Changing a minibinder against a Methanofollis N-acetyltransferase

A tyrosine on a strand of this Methanofollis N-acetyltransferase offers a binder both a ring to lean on and a backbone to hydrogen bond with. The design that approaches it is a 63-residue minibinder. All structures here are computed, and each change's effect is inferred from a prediction rather than measured.

Target sequence, possibly one domain of the protein: MPSSLLTERLELVPATPGHLDLDLTDHGALAALLEADVPADWPPEMIREARSPFLSMLRADPLSEGWNLWYLVCTGGDRRMLVGGCGFVGRPSVEGRVEIGYSLLPGCRGRGYASEAAAALIRWAFDDPEVTCVFARTYADLTQSIRLLRRLGFTPAGEEEGGVRVRYDLTRAQWERKIRWGWKKEEFIPAFP

Starting binder: MARLSLFGSLRERYPARRGARVFEVTYPDRGRPEYMAYYPDRESEFFATLEDAKRAVEEYAAR

Predicted starting complex, target first:
């Protein structure tokens, strides 16, 4: 069971089967478990359908703990509040490659939470010596997501079959170069669009 | 509003042995869904049809 991660403004809480069960059935109980407000519009569109698959993956493969959903809890206000989710699509492959994703509630976008969370999870992933690449797949016309990936240091890795999706990679070598070059902390602080 | 999500909506469509399965993947404002063949120890693969994704997870499961 991985521990939560702390950033400047967020606590990233790795989802357990207990979290996901409550997310699907009882948001009041979920709020109690997270020790955070769960807004009335939770979950975001892209998380809504992913909760059952993540629960199924966790039950089928306990080694996938930490390699699915992480709840994003904002800690900087008067009350802790759930603002989104970030995470991975399963464990790293045998080649050490893992896919990252995120989704924020509409009212929480544009504040750099996605960048802040993704940066923390990328660091967490590369702390595992078996991880060689964190990658993302998105559509070529989702320019805001692509800009975020480029800001995080991802580079284009080609098109998926069919030409509609694009893949972006961040290899361990790129990650290590980023931290060895003394990348300043502000490179992980989001620039507003 | 910016669309800042890298996850598509996932819906399980077909379980296979060894933890492999097919998820239907959709994004807002996208056309038809795609089908992701998920494997516990390999990169997921995307297919245009459910049938191709099923074949892929069954081939994985047979190994």
């Amino acid at each position: 069971m991985p521990s939560s991660l702390l950033t400047e403004r967020l606590e990233l809480v790795p989802a357990t089967p207990g979290h996901l069960d409550l997310d699907l059935t009882d948001h009041g109980a979920l709020a109690a478990l997270l020790e955070a407000d769960v807004p009335a519009d939770w979950p975001p569109e892209m998380i809504r359908e992913a909760r059952s698959p993540f629960l199924s993956m966790l039950r089928a493969d306990p080694l996938s703990e930490g390699w699915n959903l992480w709840y994003l809890v904002c800690t900087g206000g008067d009350r802790r509040m759930l603002v989104g989710g970030c995470g991975f699509v399963g464990r790293p492959s045998v080649e050490g490659r893992v896919e990252i994703g995120y989704s924020l509630l509409p009212g929480c976008r544009g504040r750099g939470y996605a960048s802040e969370a993704a940066a923390a999870l990328i660091r967490w992933a590369f702390d595992d010596p078996e991880v060689t690449c964190v990658f993302a797949r998105t559509y070529a016309d989702l320019t805001q997501s692509i800009r975020l990936l480029r800001r995080l240091g991802f580079t284009p890795a080609g098109e998926e079959e069919g030409g509609v999706r694009v893949r972006y990679d961040l290899t361990r070598a790129q990650w290590e170069r980023k931290i060895r070059w003394g990348w300043k902390k502000e490179e992980f602080i989001p620039a507003f669009p | 509003m910016a669309r800042l999500s890298l996850f598509g909506s996932l819906r399980e469509r077909y379980p296979a042995r060894r933890g492999a399965r097919v998820f239907e993947v959709t994004y807002p404002d996208r056309g038809r869904p795609e089908y992701m063949a998920y494997y516990p120890d390999r990169e997921s693969e995307f297919f245009a049809t459910l049938e191709d994704a099923k074949r892929a997870v069954e081939e994985y499961a047979a190994r």

The binder's loop from Leu4 to Phe7 lies along that tyrosine, Tyr102, and its neighbours. Elsewhere, binder glutamates pair with target arginines. Every change is made in the binder, on the best version so far, called the working design.

1. This candidate has glutamine in place of Leu4, which rests against the target's Tyr102 and Gln144. The prediction is essentially unchanged, so leucine stays. The glutamine still touches Tyr102 and hydrogen bonds to target Gln144 and the Gly110 backbone, but losses elsewhere, including binder Phe23's contact with target Met57, may offset this.

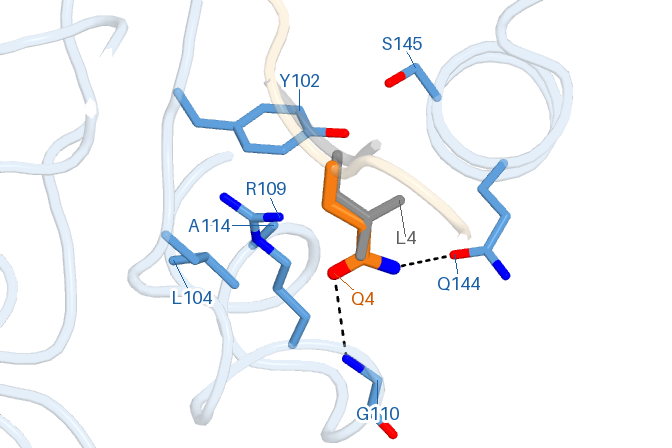
Glutamine (orange) in place of Leu4 (gray), with target residues including Tyr102, Gly110 and Gln144 in blue. These views use one predicted model apiece and draw its polar contacts as dashes; the discussion ignores those that don't recur across predictions.

2. Arginine goes in place of Leu6, leucine in place of Tyr38 and aspartate in place of Arg42. Leu6 lies on target Gly101 and Tyr102, pairing backbones with the latter; Tyr38 meets target Met57 and Gly90; Arg42 grazes target Ser93. The modelled interaction gets much weaker, and the binder has no reliable placement. A charge in leucine's snug position is a plausible cause, though the changes cannot be separated.

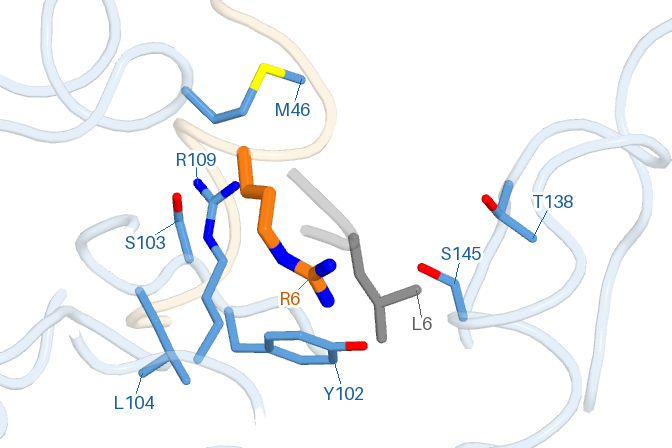
Arginine in place of Leu6, overlaid on the earlier pose near target Met46, Tyr102 and Thr138.

3. The candidate carries phenylalanine in place of Met36, which touches target Val89, and leucine in place of Phe46, which lies against target Arg137 and Arg165. It comes out behind in the prediction, with its position uncertain. A rigid ring may fit poorly where methionine bends, or the arginines may need a flat aromatic partner.

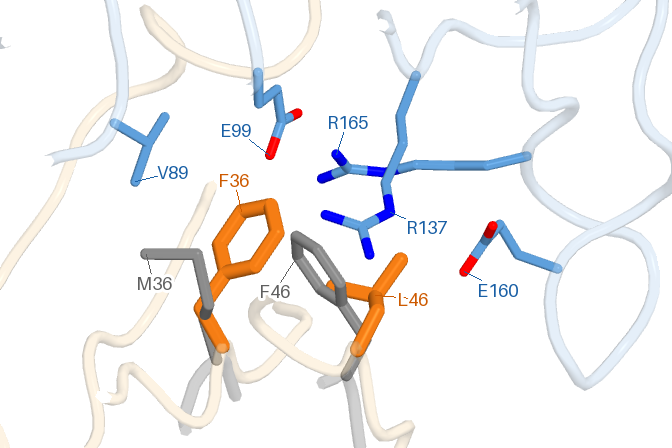
Phenylalanine in place of Met36 and leucine in place of Phe46, with target Val89, Arg137 and Arg165.

4. Glutamine in place of Glu34 comes with aspartate in place of Pro40. Glu34 hydrogen bonds to target Tyr139 and forms a salt bridge with target Arg165, while Pro40 only brushes target Arg91. The pair is expected to hurt badly, and no dependable pose emerges. Glutamine keeps glutamate's shape without its charge, so the salt bridge may matter, although losing proline could also loosen its loop.

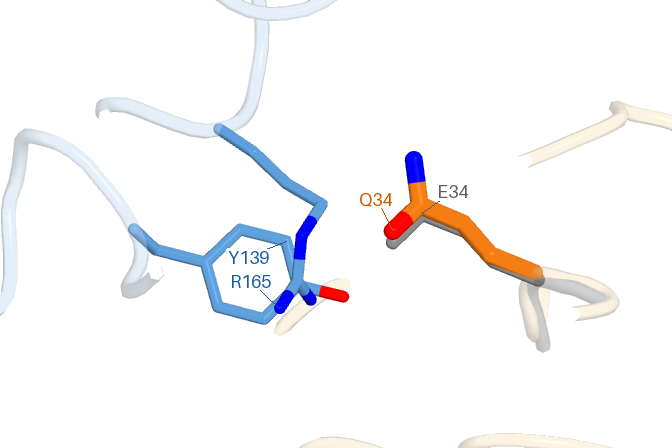
Glutamine in place of Glu34, overlaid on the earlier pose beside target Tyr139 and Arg165.

5. Here asparagine stands in place of Phe7, which covers target Gly87, Phe88, Val89 and Gly101, and tyrosine in place of Glu34, the partner of target Tyr139 and Arg165. The candidate falls far behind in the prediction, and its contacts cannot be trusted. A small amide probably covers that nonpolar patch poorly, and the charge at position 34 is again missing.

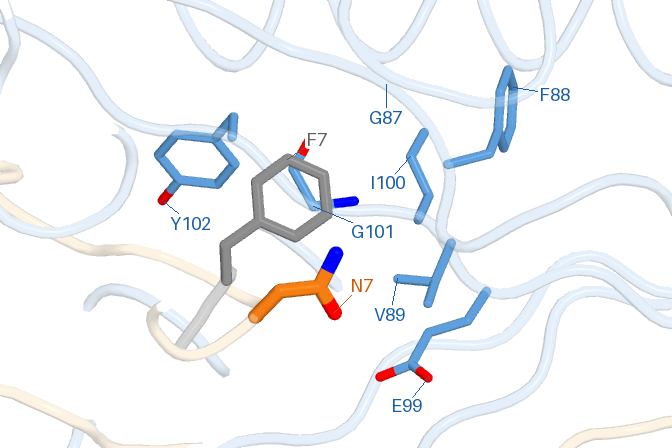
Asparagine in place of Phe7, with target Gly87, Phe88, Val89 and Gly101.

6. The changes are alanine in place of Leu4, lysine in place of Leu10 and leucine in place of Glu34. On the target, Leu4 touches Tyr102 and Gln144, Leu10 touches Ala50, and Glu34 holds Tyr139 and Arg165. Predicted binding weakens sharply, leaving no clear arrangement. Every replacement of Glu34 has fared poorly, which suggests that its charge is useful, but none was made alone.

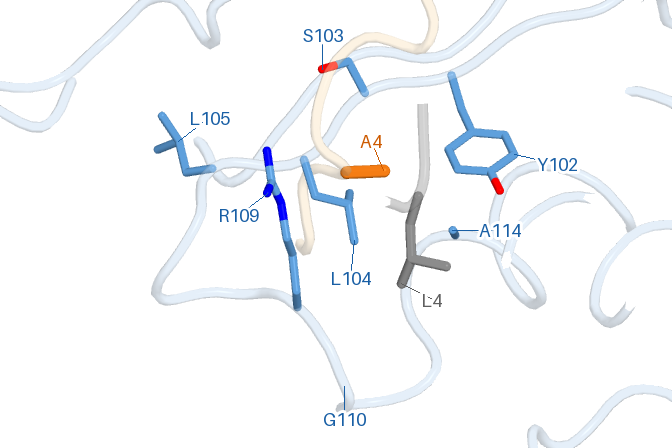
Alanine in place of Leu4, overlaid on the earlier pose near target Tyr102, Leu104 and Arg109.

7. This candidate puts glutamate in place of Leu4, beside target Tyr102 and Gln144. The modelled interaction gets stronger, and this becomes the working design. Glu4 lies against target Tyr102, Leu104 and Arg109 and pairs backbones with Leu104, while binder Tyr27 loses its hydrogen bond to target Arg165. Since the similarly shaped glutamine made no difference, negative charge near Arg109 is the likely benefit, although no salt bridge appears.

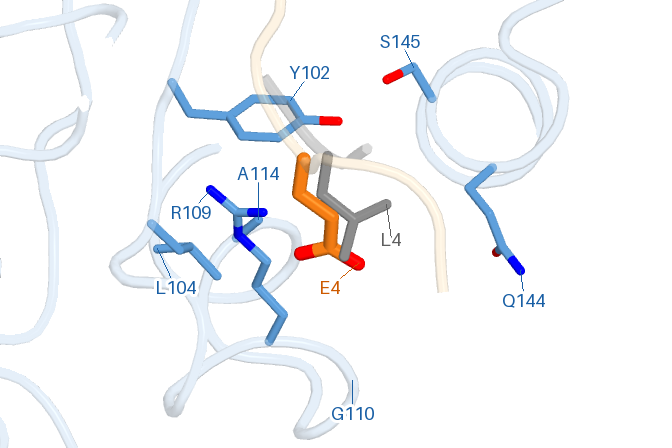
Glutamate in place of Leu4, with target Tyr102, Leu104 and Arg109.

8. Lysine goes in place of Phe7, which now sits on target Val89 and Gly101. The change is expected to hurt. Lysine finds no lasting partner, and binder Glu4 loses its backbone bond to target Leu104. This lone change suggests that the patch suits a hydrophobic ring better than a flexible, charged chain.

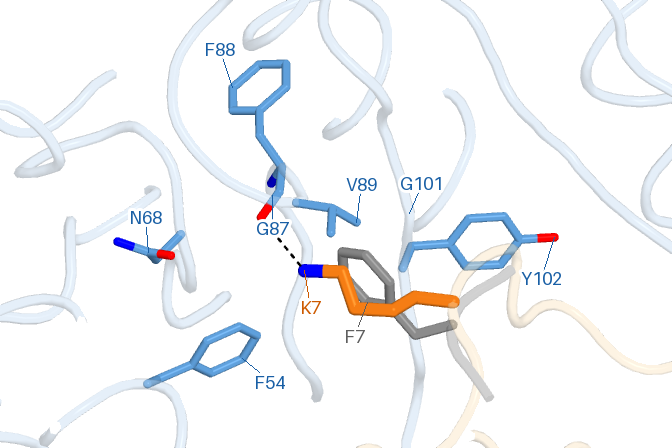
Lysine in place of Phe7, with target Phe54, Val89 and Gly101.

9. The candidate has methionine in place of Leu10, next to target Ala50, and aspartate in place of Phe46, against target Arg137 and Arg165. Its modelled interaction is weaker and its pose doubtful. An acid might seem suited to arginines, but their flat ends may prefer a ring, which would also fit candidate 3. Methionine's share is unknown.

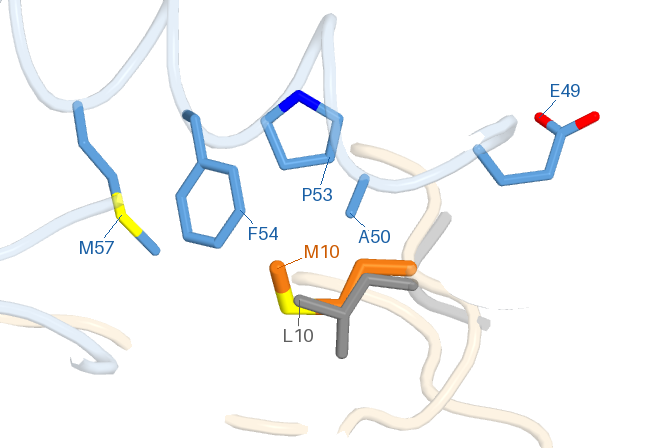
Methionine in place of Leu10, with target Ala50, Pro53 and Phe54.

10. Glycine in place of Leu6 joins aspartate in place of Ser9 and arginine in place of Glu43. Leu6 contacts target Gly101, Tyr102, Ala136 and Leu149, and Ser9 skims target Glu45 and Met46. Glu43 rests on target Phe135 and forms salt bridges with target Arg97 and Arg167. The prediction puts this candidate far behind and cannot place it reliably. Glycine removes a hydrophobic side chain and arginine would face like charges; either could explain the loss.

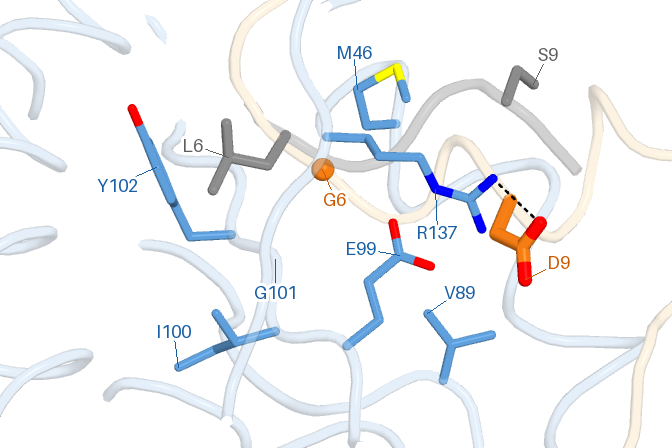
Glycine in place of Leu6 and aspartate in place of Ser9, with target Met46, Gly101 and Tyr102.

11. Proline stands in place of Glu4, which touches target Tyr102, Leu104 and Arg109. The modelled interaction gets weaker. Proline meets target Ser145 instead, and binder Ser44 loses a hydrogen bond to target Arg137, though binder Phe7 gains packing. With neither a charge nor a backbone amide hydrogen, proline probably cannot make the polar contacts available here.

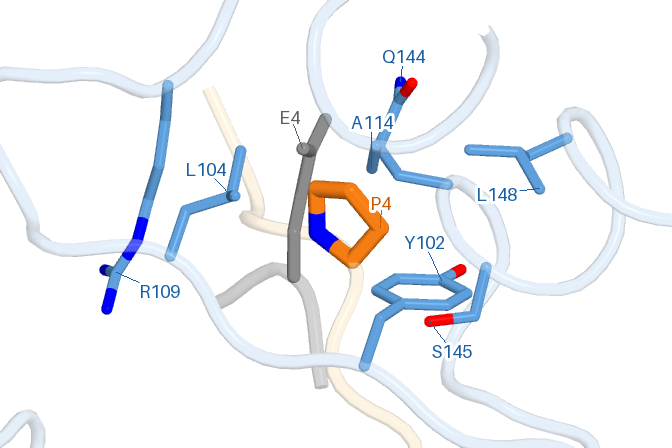
Proline in place of Glu4, with target Leu104, Arg109 and Ser145.

12. This candidate combines glutamine in place of Glu4, aspartate in place of Arg21 and glutamate in place of Arg30. Glu4 lies by target Arg109, Arg21 hydrogen bonds to target Ser56, and Arg30 leans on target Tyr139 while pairing with target Asp141. Together they are expected to hurt greatly, and no trustworthy pose results. Glu30 may repel Asp141, compounding the loss of charge at position 4.

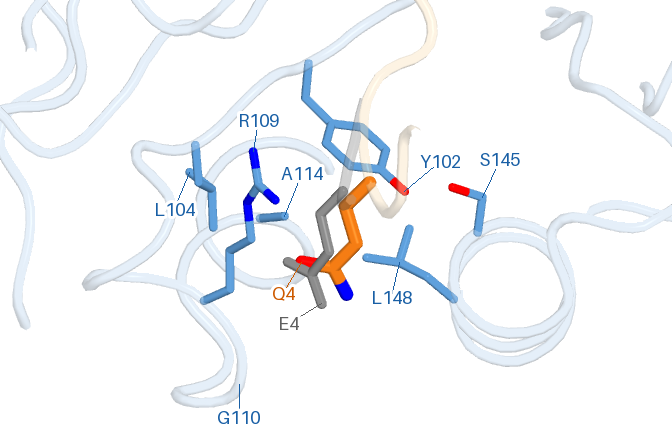
Glutamine in place of Glu4, with target Tyr102, Leu104 and Arg109.

13. Tyrosine goes in place of Val25, tryptophan in place of Glu43 and glutamate in place of Ser44. Val25 scarcely reaches target Arg165, Glu43 pairs with target Arg97 and Arg167, and Ser44 hydrogen bonds to target Arg137. The modelled interaction is far weaker, its geometry unresolved. Losing Glu43's salt bridges is a suspect shared with candidate 10, though the larger side chains could also crowd the interface.

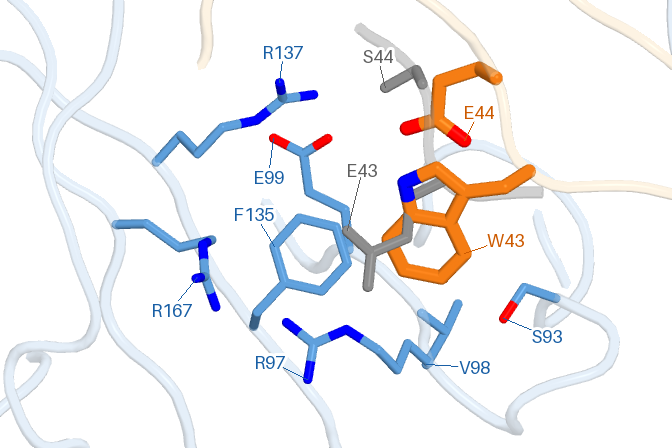
Tryptophan in place of Glu43 and glutamate in place of Ser44, with target Arg97, Arg137 and Arg167.

14. Isoleucine appears in place of both Ser5 and Gly8. Ser5 touches target Ser103 and hydrogen bonds to the Tyr102 backbone, while Gly8 grazes target Met46. The candidate comes out behind in the prediction. Ile5's backbone bonds to target Ser145, and Ile8 still hardly reaches Met46. Binder Phe7 trades target Val89 for Tyr102, and binder Glu4 loses its bond to target Leu104, so the branched side chains seem to shift the loop.

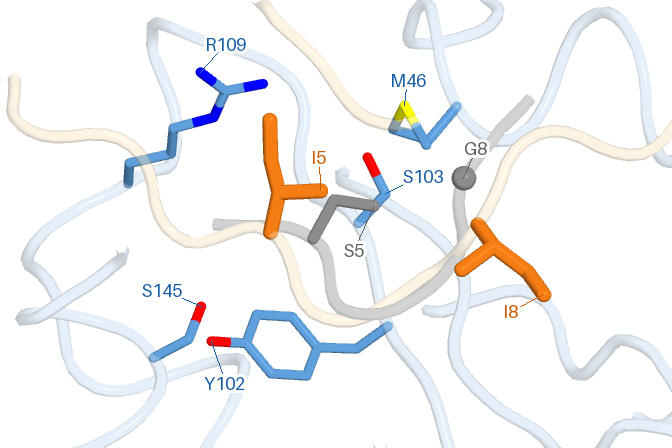
Isoleucine in place of Ser5 and Gly8, with target Met46, Tyr102, Ser103 and Ser145.

15. The candidate has phenylalanine in place of Leu10, which rests on target Ala50. It comes out about level in the prediction and is not kept. The ring touches the same alanine, so extra bulk apparently adds little against this target helix.

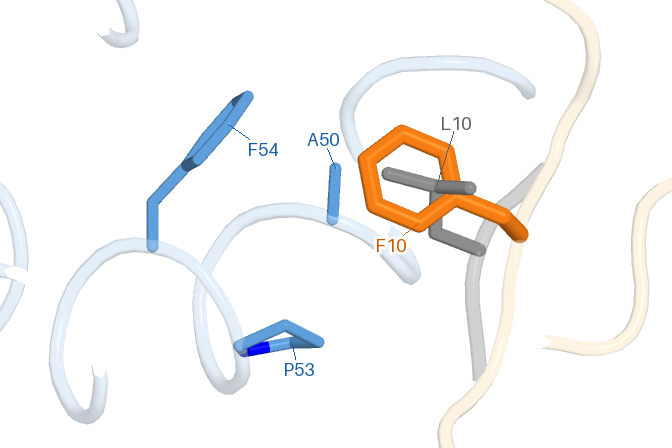
Phenylalanine in place of Leu10, with target Ala50, Pro53 and Phe54.

16. Methionine in place of Leu10, on target Ala50, comes with arginine in place of the binder's Glu45, which has no consistent target partner. The pair is expected to help, and both enter the working design. Arg45 forms a salt bridge with target Glu161, Met10 only brushes target Glu49, Ala50 and Pro53, and binder Phe7 gains contact with target Tyr102. The new charge pair is a plausible reason, but neither change is tested alone.

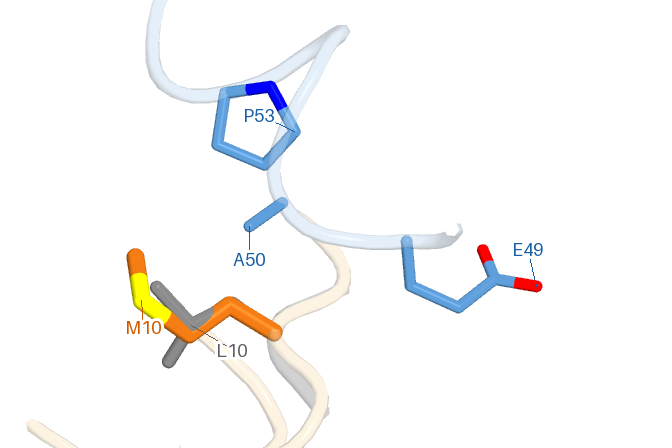
Methionine in place of Leu10, with target Glu49, Ala50 and Pro53.

17. This candidate has glutamate in place of Gly8, methionine in place of Arg21 and glycine in place of Asp41. Gly8 skims target Met46, Arg21 hydrogen bonds to target Ser56, and Asp41 touches target Val94 and pairs backbones with it. The candidate comes out ahead in the prediction, and its changes are kept. Glu8 hydrogen bonds to target Tyr139 and forms a salt bridge with target Arg165, Met21 rests on Ser56, and Gly41 retains the backbone bond. Binder Glu4 moves from target Leu104 and Arg109 to Leu142 and Gln144, so its earlier partners appear dispensable. Glu8's contacts may explain the gain, though the credit cannot be divided.

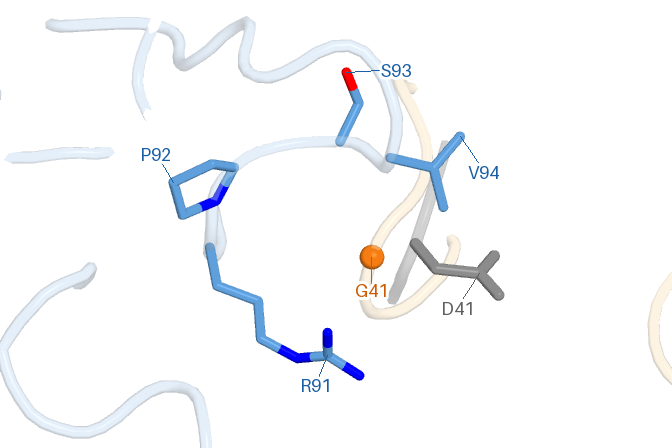
Glycine in place of Asp41, with target Arg91, Pro92, Ser93 and Val94.

The best design is candidate 17, whose modelled interaction is far stronger than the starting binder's. It carries Glu4, Glu8, Met10, Met21, Gly41 and Arg45.

Final binder: MARESLFESMRERYPARRGAMVFEVTYPDRGRPEYMAYYPGRESRFFATLEDAKRAVEEYAAR

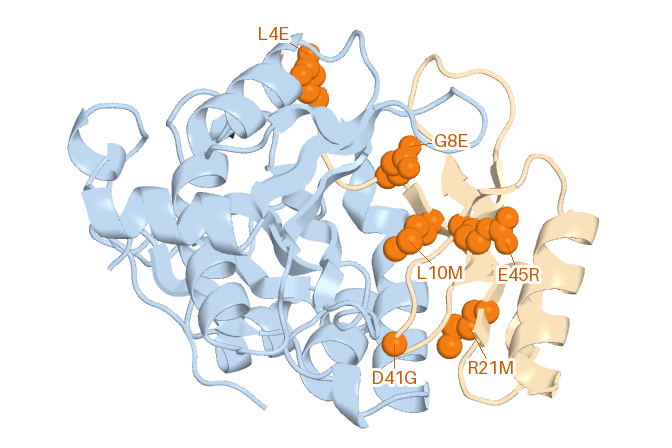
The whole final complex, with the target pale blue, the binder pale orange and side chains that differ from the start as orange spheres.

Against this target, the predictions favor a binder loop that pairs backbones with Tyr102, with a small polar residue at position 5, leucine at 6 and an aromatic ring at 7. In the final model, that ring sits among target residues including Ile47, Phe54 and Leu69. Glutamate is preferred at binder position 4, the only gain traced to a single change. Nonpolar side chains at binder positions 10, 23 and 38 cover the target helix from Ala50 to Met57, with no evident reward for more bulk at 10.

Around this core, the predictions favor complementary charges, though the evidence comes from combined changes. Binder acids at 8 and 34 meet target Arg165, and an acid at 43 meets target Arg97, Arg137 and Arg167. Binder arginines at 30 and 45 meet target Asp141 and Glu161 respectively, while a ring at 46 lies against target Arg137 and Arg165. The predictions argue directly against proline at 4 and lysine at 7, and more tentatively against replacing Leu6 or Phe46, putting isoleucines at 5 and 8, or removing or reversing the binder's charges at 30, 34 and 43.